The target is a DUF3127 domain-containing protein from Capnocytophaga gingivalis.

Target sequence: MELQGRIKLITPIQEYGANGFRKRELIIVTEEQYPQTISLEFTQGNCELLNGYQPGQVVKVTFDVRGREWTNPQGETKYFNSLVAWRIVNVEAQAQAPVQASTQATPPPPPPAQAPQGGTTFTPQPAVAPSGNDLEDDGLPF

Starting minibinder: SNHMSMEELYALVDKLVEKGAKKLRSKEAIVRYVMEELSYTLHENFDDNDEVADLAIDIAEEYAEKVLEELAQ

A model of the two together, with the target as the first chain:
């Protein structure tokens, strides 16, 4: 299964027990109309996959859903689900290769260094034309 | 009423895996044994915290797999 989102947090690698269980969490926020904050865990050698990543990057994470149950002595059964990830790739660096041209015409082309030319040549005539065209008759408006 | 540390819990999980592996030969059976033996500790020291129990299962599964591989050699 895969999810895509922006990295919010990467926890440090933690080691548990003398026999070396290692775990690290990646928190992403999905980029959709109703964003979801998702925790994915990386275990053992997969913990190092996150070493080249940092909060703010958009990534695609591949994971499996893992589930378990445990019943305590009082007879209460608890169910655990986790997203156990084993691949991550940086989508923003690839998908955001600068093809963004919609910079919007904004701005500004370089202003001409010679303002004098620019200001006068196209005036055109405001005048004109639009307002003066109403009279086709010479003098009389009617 | 003393609060057990997480490191003490992890060490206990490892010891219980070793004890279970003396008689049990599947990862699932060993983990079940471990979690049954931990239940009192999880209740008294960690308030049956779900994340702590889930982590204990992770540790037990990883170590039980290693112990079973060593025994198969």
């Amino acid at each position: 299964m895969e999810l895509q989102g922006r990295i919010k947090l990467i926890t440090p690698i933690q080691e548990y027990g003398a026999n070396g269980f290692r775990k690290r969490e990646l928190i992403i926020v999905t980029e959709e109309q109703y964003p979801q904050t998702i925790s994915l865990e990386f275990t053992q050698g997969n913990c190092e996959l996150l070493n080249g990543y940092q909060p703010g990057q958009v990534v695609k994470v591949t994971f499996d859903v893992r589930g378990r149950e445990w019943t305590n002595p009082q007879g209460e059964t608890k169910y655990f689900n986790s997203l156990v990830a084993w691949r991550i790739v940086n989508v923003e660096a690839q998908a955001q290769a600068p093809v963004q041209a919609s910079t919007q015409a904004t701005p500004p082309p370089p202003p001409p260094a010679q303002a004098p030319q620019g200001g006068t040549t196209f005036t055109p005539q405001p005048a004109v034309a639009p307002s003066g065209n109403d009279l086709e008759d010479d003098g009389l408006p009617f | 009423s003393n609060h057990m540390s997480m490191e003490e819990l992890y060490a206990l999980v490892d010891k219980l895996v070793e004890k279970g592996a003396k008689k049990l030969r599947s990862k699932e059976a060993i983990v079940r044994y471990v979690m049954e033996e931990l239940s009192y500790t999880l209740h008294e020291n960690f308030d049956d915290n779900d994340e702590v129990a889930d982590l204990a299962i992770d540790i037990a599964e990883e170590y039980a797999e290693k112990v079973l591989e060593e025994l198969a050699q």

All structures and effects on binding described here are computed by a model, not measured.

The first variant combines p.Tyr10Ser, p.Ile59Asn, p.Tyr63Ile and p.Lys66Asn in the binder. The original residues together contact target Tyr16, Gly17, Asn19 and Phe21. The set scores below its parent, the starting design, and is dropped. No reliable binding pose emerges, perhaps because small polar side chains at 10 and 59 leave this partly aromatic patch uncovered.

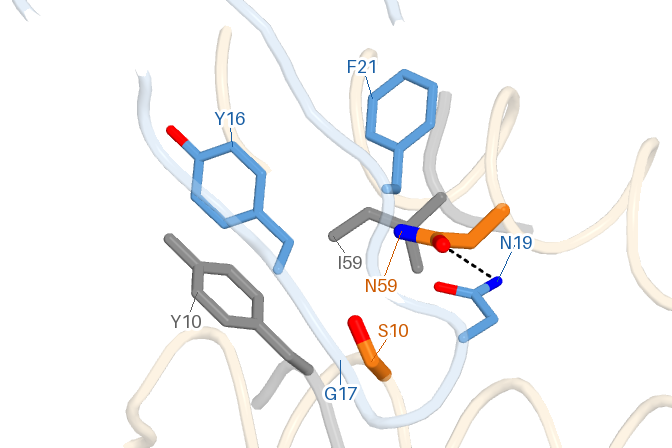
Replacements p.Ile59Asn and p.Tyr10Ser (old side chains gray, new ones orange) are shown with target Tyr16, Gly17, Asn19 and Phe21 (blue). Dashes in these pictures mark polar contacts in a single prediction; the description keeps to bonds found in a majority of the models.

Next, p.Asp48Leu alters a binder loop residue whose backbone hydrogen-bonds to target Lys78. It is predicted to be neutral and is not kept. The binder shifts and Leu48 rests against target Trp70, so hydrophobic contact may simply offset the lost bond.

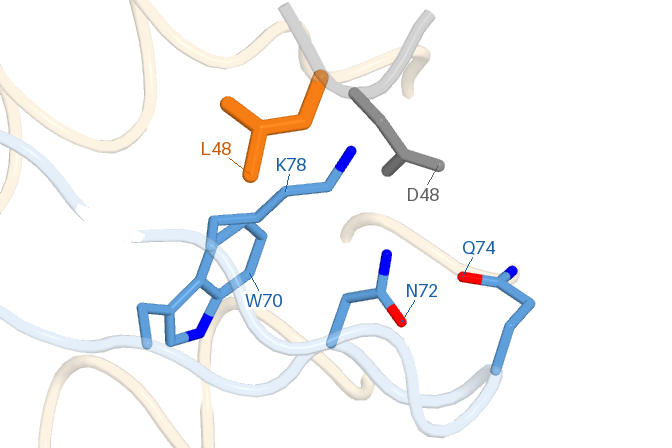
Replacement p.Asp48Leu is shown near target Trp70 and Lys78.

The set p.Met35His, p.Asp54Glu, p.Asp58Gly and p.Lys66Arg involves Met35, which lies on target Trp70, two aspartates paired with target Arg68, and Lys66, which bonds to the backbone of target Asn19. The calculation disfavors it, and the parent stays. The model cannot place this binder with confidence. Glycine plausibly costs both salt bridges and helix stability, though its effect is not isolated.

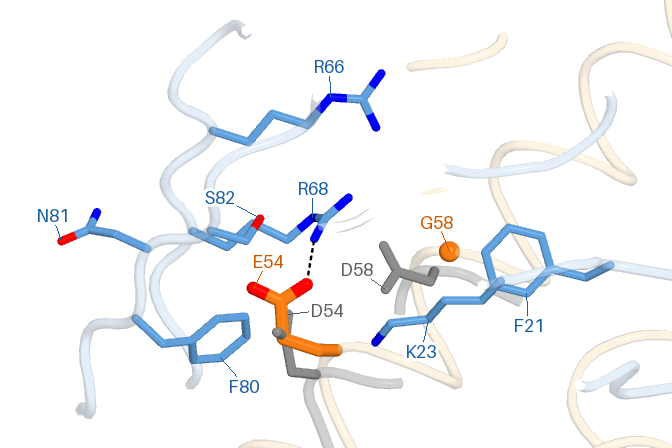
Replacements p.Asp54Glu and p.Asp58Gly appear with target Phe21, Arg66, Arg68 and Phe80.

With p.Ala53Ile, the change falls on a helix 3 methyl group touching target Trp70 and Phe80. The result is a large predicted gain, and this becomes the parent. Ile53 meets the same two rings and probably fills the space beside them more completely. As the pose adjusts, binder Ser39 and Asp48 gain hydrogen bonds to the target's Thr71 backbone and Asn72, respectively.

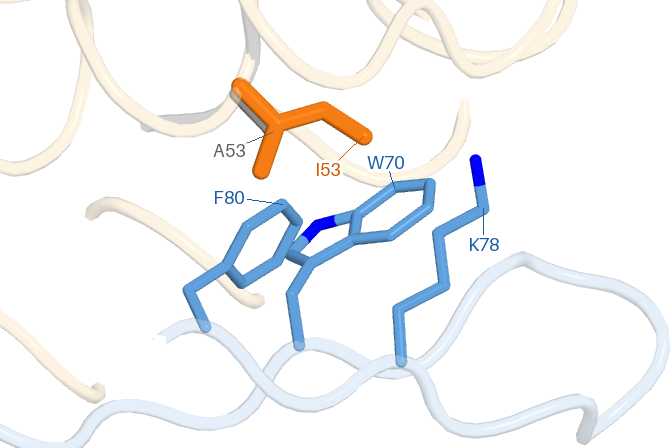
Replacement p.Ala53Ile is shown with target Trp70 and Phe80, the old binder overlaid on the new pose.

Another variant carries p.Ser39Met, p.Asp48Thr and p.Glu62Asn, at residues that hydrogen-bond to target Thr71, Asn72 and Gln44, in that order. It is predicted to be deleterious and is discarded. Met39 and Thr48 both lie against target Trp70, and Asn62 still reaches Gln44. The bonds to Thr71 and Asn72 are gone, however, and the added packing may not repay them.

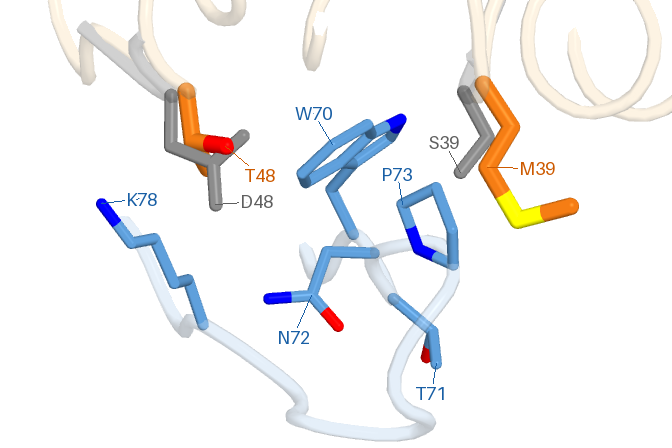
Replacements p.Asp48Thr and p.Ser39Met appear beside target Trp70, Thr71, Asn72 and Pro73.

In p.Asp47Leu, p.Asn49Gly, p.Glu62Asp and p.Lys66Glu, the first two sites lack lasting target contacts, while the others face target Phe21, Gln44 and Asn19. The variant scores far below the parent, which is retained. The binder docks differently, with Asp62 on target Phe80 and Glu66 paired with target Lys78. The charge reversal may encourage this other arrangement.

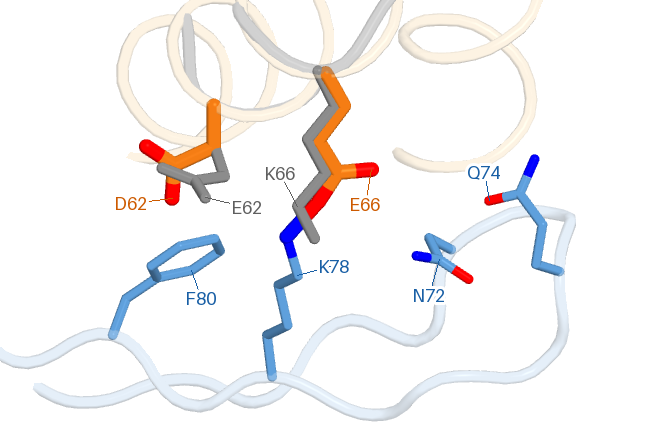
Replacements p.Lys66Glu and p.Glu62Asp are overlaid in the new pose near target Lys78 and Phe80.

On its own, p.Glu62Phe removes an acid that touches target Phe21 and hydrogen-bonds to Gln44. It scores level with the parent and is not adopted. The ring spreads over target Asn19, Gly20, Phe21 and Gln44, apparently an even trade of polar bonding for packing.

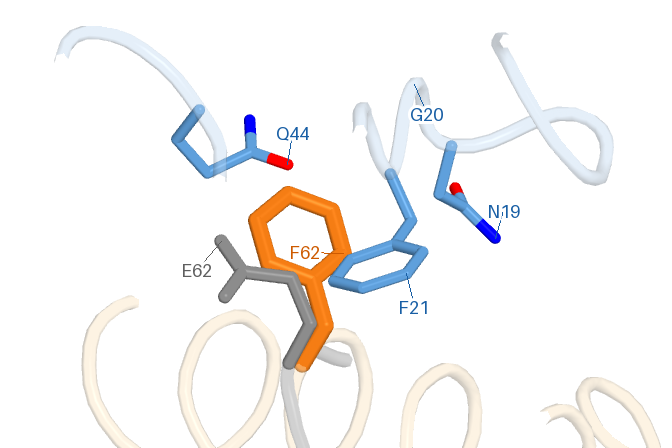
Replacement p.Glu62Phe is shown with target Asn19, Gly20, Phe21 and Gln44.

Now take p.Asp50Glu, p.Ile53Val, p.Asp58Lys and p.Ile59Tyr. In the parent, Asp50 pairs with target Lys78, Asp58 pairs with target Lys23 and Arg68, and both isoleucines contact aromatic rings. The combination is a predicted loss and is set aside. Tyr59 adds bonds to target Asn19 and Lys58 finds target Glu41, but the lysine also sits near Lys23 and Arg68. That repulsion, or the smaller side chain at 53, could outweigh the additions.

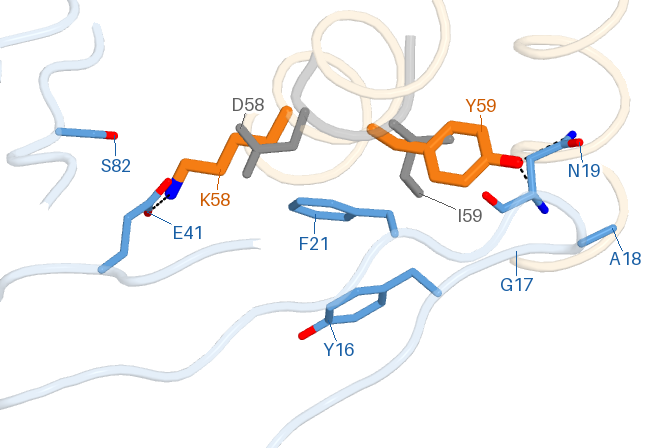
Replacements p.Asp58Lys and p.Ile59Tyr appear with target Tyr16, Asn19, Phe21 and Glu41.

The trio p.Asn49Val, p.Ile53Tyr and p.Ile57Trp changes a loop residue with no stable partner, the isoleucine on target Trp70 and Phe80, and the one on target Arg68. It is strongly disfavored and goes no further. All three new residues reach the target, yet binder Met35 and Asp48 lose hold of Trp70. The bulky rings may crowd their neighbors away.

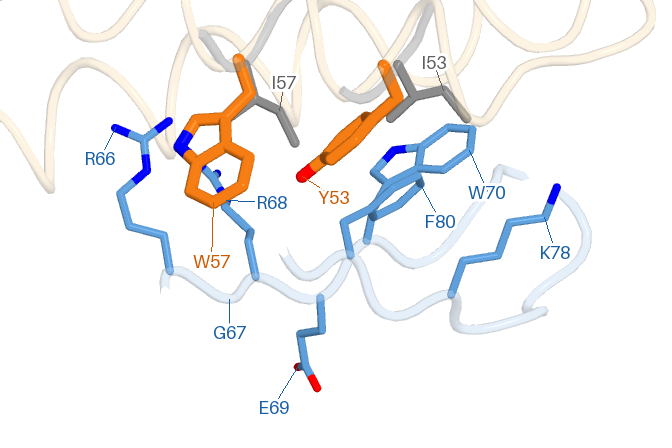
Replacements p.Ile53Tyr and p.Ile57Trp are shown with target Arg66, Arg68, Trp70 and Phe80.

Then come p.Tyr40Glu, p.Asp47Glu, p.Ile57Glu and p.Glu62Phe. Binder Tyr40 grazes target Pro73, Asp47 has no regular partner, Ile57 leans on target Arg68, and Glu62 meets target Phe21 and Gln44. The set is predicted to be beneficial and becomes the parent. Glu40 rests on Pro73, Phe62 covers the target's Asn19 loop, and Glu57 adds a salt bridge to Arg68. That bridge is a plausible contributor, but no variant tests it alone.

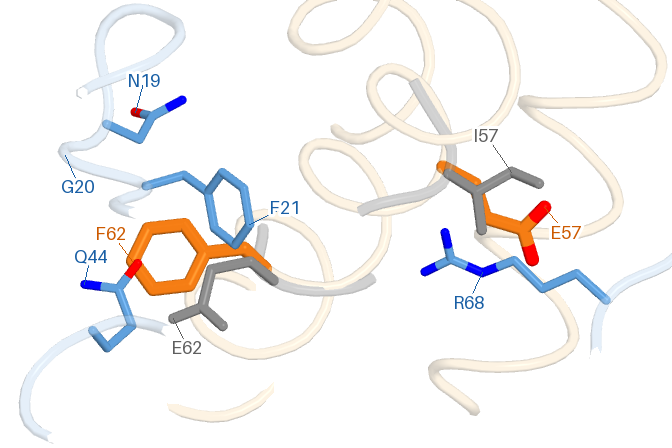
Replacements p.Glu62Phe and p.Ile57Glu appear with target Asn19, Phe21, Gln44 and Arg68.

From there, p.Phe62Arg exchanges the ring lying over target Asn19, Gly20, Phe21 and Gln44. The predicted loss is large, so Phe62 stays. Arginine retains only Phe21 and Gln44, and binder Asp54 and Asp58 lose salt bridges to target Arg66 and Lys23. Since glutamate and phenylalanine score alike here, positive charge near a basic surface is a likelier cause than the missing ring.

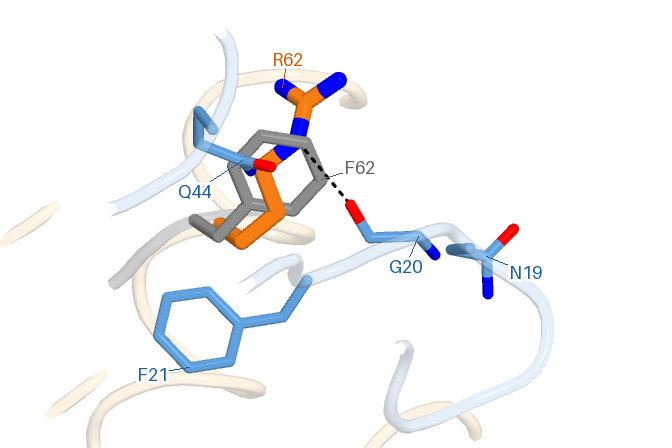
Replacement p.Phe62Arg is shown beside target Phe21 and Gln44.

The replacement p.Asp50Val affects a residue that pairs with target Lys78 and touches Phe80. The calculation is indifferent, and the parent is unchanged. Valine keeps only the Phe80 contact, suggesting that this salt bridge adds little net benefit.

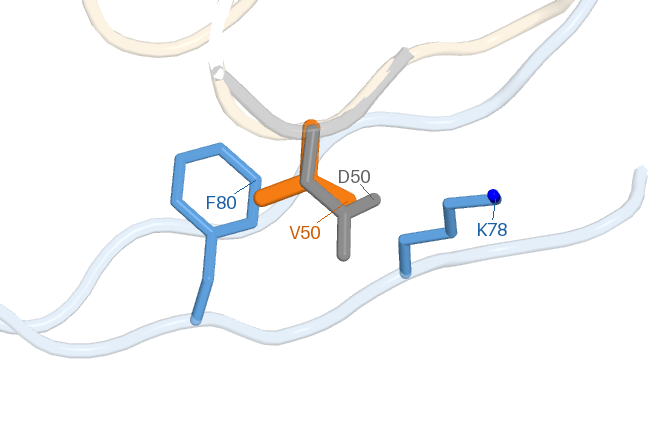
Replacement p.Asp50Val is overlaid in the new pose with target Lys78 and Phe80.

One helical turn along, p.Asp54Leu removes an acid that bridges target Arg66 and Arg68 and contacts Phe80. It is predicted to be neutral and is not carried forward. Leucine lies against Arg68 and Phe80, while binder Glu61 switches from Arg68 to Arg66. Packing seems able to substitute for charge here.

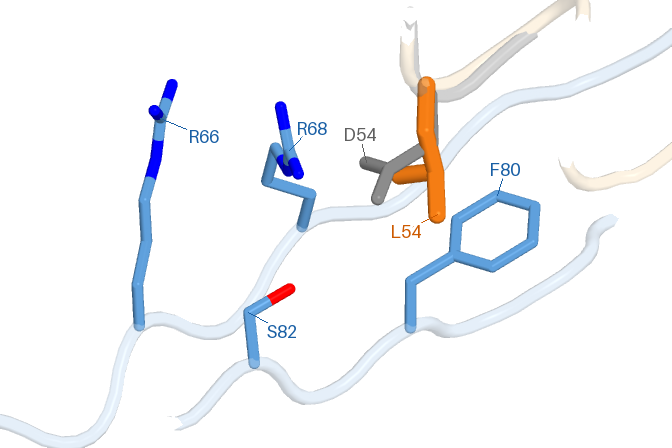
Replacement p.Asp54Leu appears with target Arg66, Arg68 and Phe80.

In helix 2, p.Glu40Tyr changes the residue resting on target Pro73. It scores about the same as the parent, which remains in place. Tyrosine touches the same proline, so this contact does not appear to need an acid.

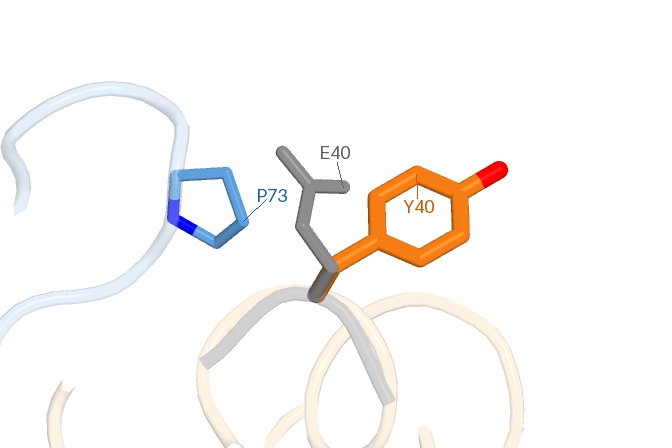
Replacement p.Glu40Tyr is shown next to target Pro73.

The same p.Glu40Tyr is then joined by p.Asp54Gln and p.Glu57Phe, which replace two acids paired with target Arg68. This variant scores above the parent and succeeds it. Gln54 hydrogen-bonds to Arg68 and retains target Phe80, while Phe57 spans Arg68 and target Trp70. Tyr40 alone is neutral, so the gain probably involves 54, 57 or both. An aromatic ring generally suits the flat faces of arginine and tryptophan.

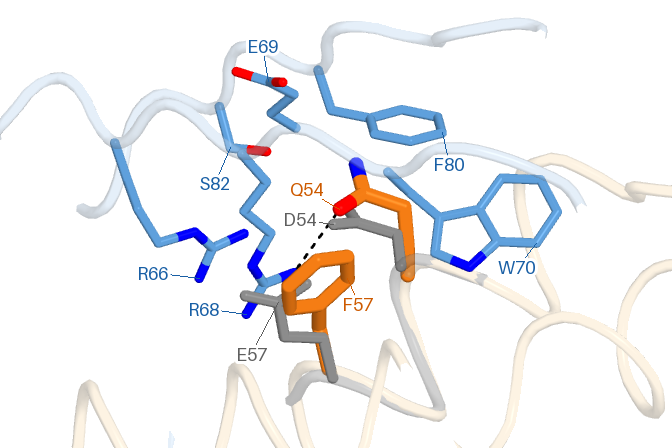
Replacements p.Asp54Gln and p.Glu57Phe appear with target Arg68, Trp70 and Phe80.

Consider p.Tyr10Phe, p.Asp50Glu, p.Ile53Val and p.Glu61Gln together. On the target, the old residues contact Tyr16 and Gly17, Lys78 and Phe80, Trp70 and Phe80, and Arg68, respectively. The set is predicted to be strongly deleterious and is dropped. In a shifted pose, Val53 makes no persistent contact, Phe10 leaves Tyr16, and binder Met35 comes off Trp70. Shortening residue 53 may loosen the central packing, although the other replacements could share the blame.

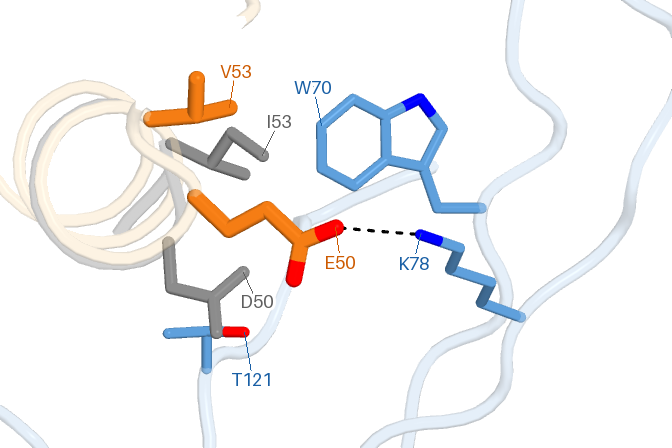
Replacements p.Asp50Glu and p.Ile53Val are overlaid in the new pose near target Trp70 and Lys78.

A further variant has p.Asp48Gly, p.Gln54Phe and p.Tyr63Asn. Binder Asp48 engages target Trp70, Asn72 and Lys78, Gln54 engages target Arg68 and Phe80, and Tyr63 lies on target Asn19. It scores far below the parent and is rejected. The backbone bonds at 48 and 54 survive, but their side-chain hydrogen bonds vanish, as does the one from binder Asp14 to Asn19. These losses and a more flexible loop may outweigh Asn63's new bond to Asn19.

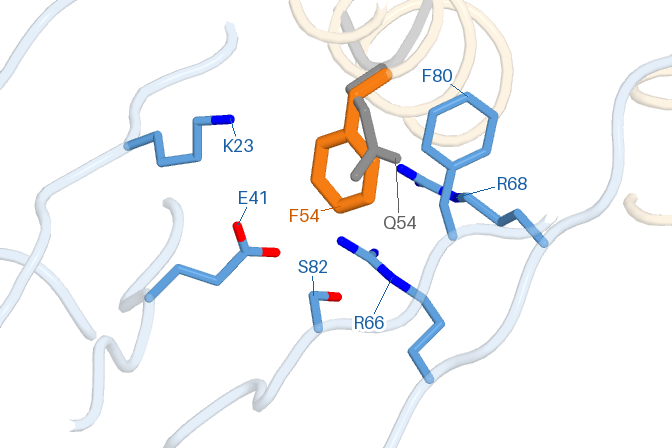
Replacement p.Gln54Phe is shown with target Arg68, Phe80 and Ser82.

With p.Tyr40Lys, the residue replaced only brushes target Pro73. The calculation strongly disfavors it, and Tyr40 stays. The pose shifts and lysine finds no stable partner. So small a contact does not explain the result, though tolerance of both glutamate and tyrosine suggests that positive charge is the problem.

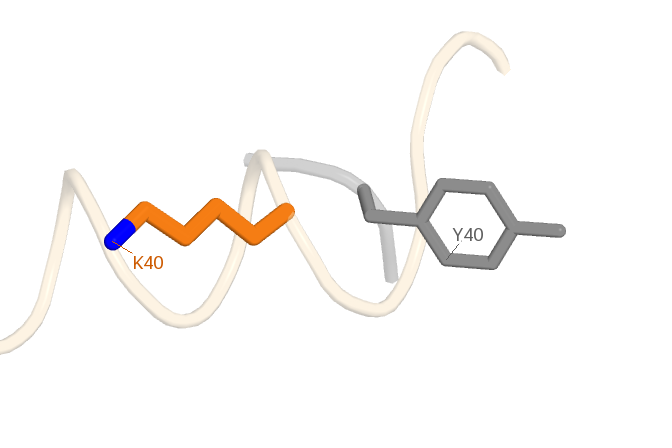
Replacement p.Tyr40Lys is shown with the old binder overlaid on the new pose.

The best design overall scores far above the start and has a confidently predicted interface. It carries p.Asp47Glu, p.Ala53Ile, p.Asp54Gln, p.Ile57Phe and p.Glu62Phe.

Its sequence: SNHMSMEELYALVDKLVEKGAKKLRSKEAIVRYVMEELSYTLHENFEDNDEVIQLAFDIAEFYAEKVLEELAQ

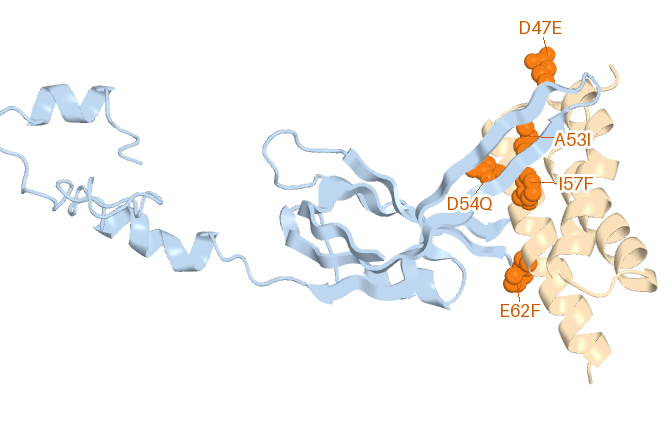
The whole complex shows the target in pale blue and the binder in pale orange, with side chains that differ from the start as orange spheres.

The predictions favor a binder that packs closely around target Trp70 and Phe80. Isoleucine at binder position 53 has the clearest support, with Met35, Leu42 and Phe57 also covering Trp70. Alanine there scores far lower, and valine and tyrosine appear only in losing combinations. Nearby, the favored design keeps hydrogen-bonding side chains at 39, 48 and 54, and acids at 58 and 61 facing the target's Lys23, Arg66 and Arg68 cluster. Binder Tyr10, Leu55, Ile59, Phe62 and Tyr63 supply aromatic or aliphatic cover for the target stretch from Tyr16 to Phe21.

Some polar contacts look exchangeable for packing, as single replacements at 48, 50, 54 and 62 show. The calculations argue most directly against positive charge at 40 and 62. On the weaker evidence of combined replacements, they also discourage removing the acid at 58, introducing glycine at 48 or 58, and putting small polar residues at 10 and 59.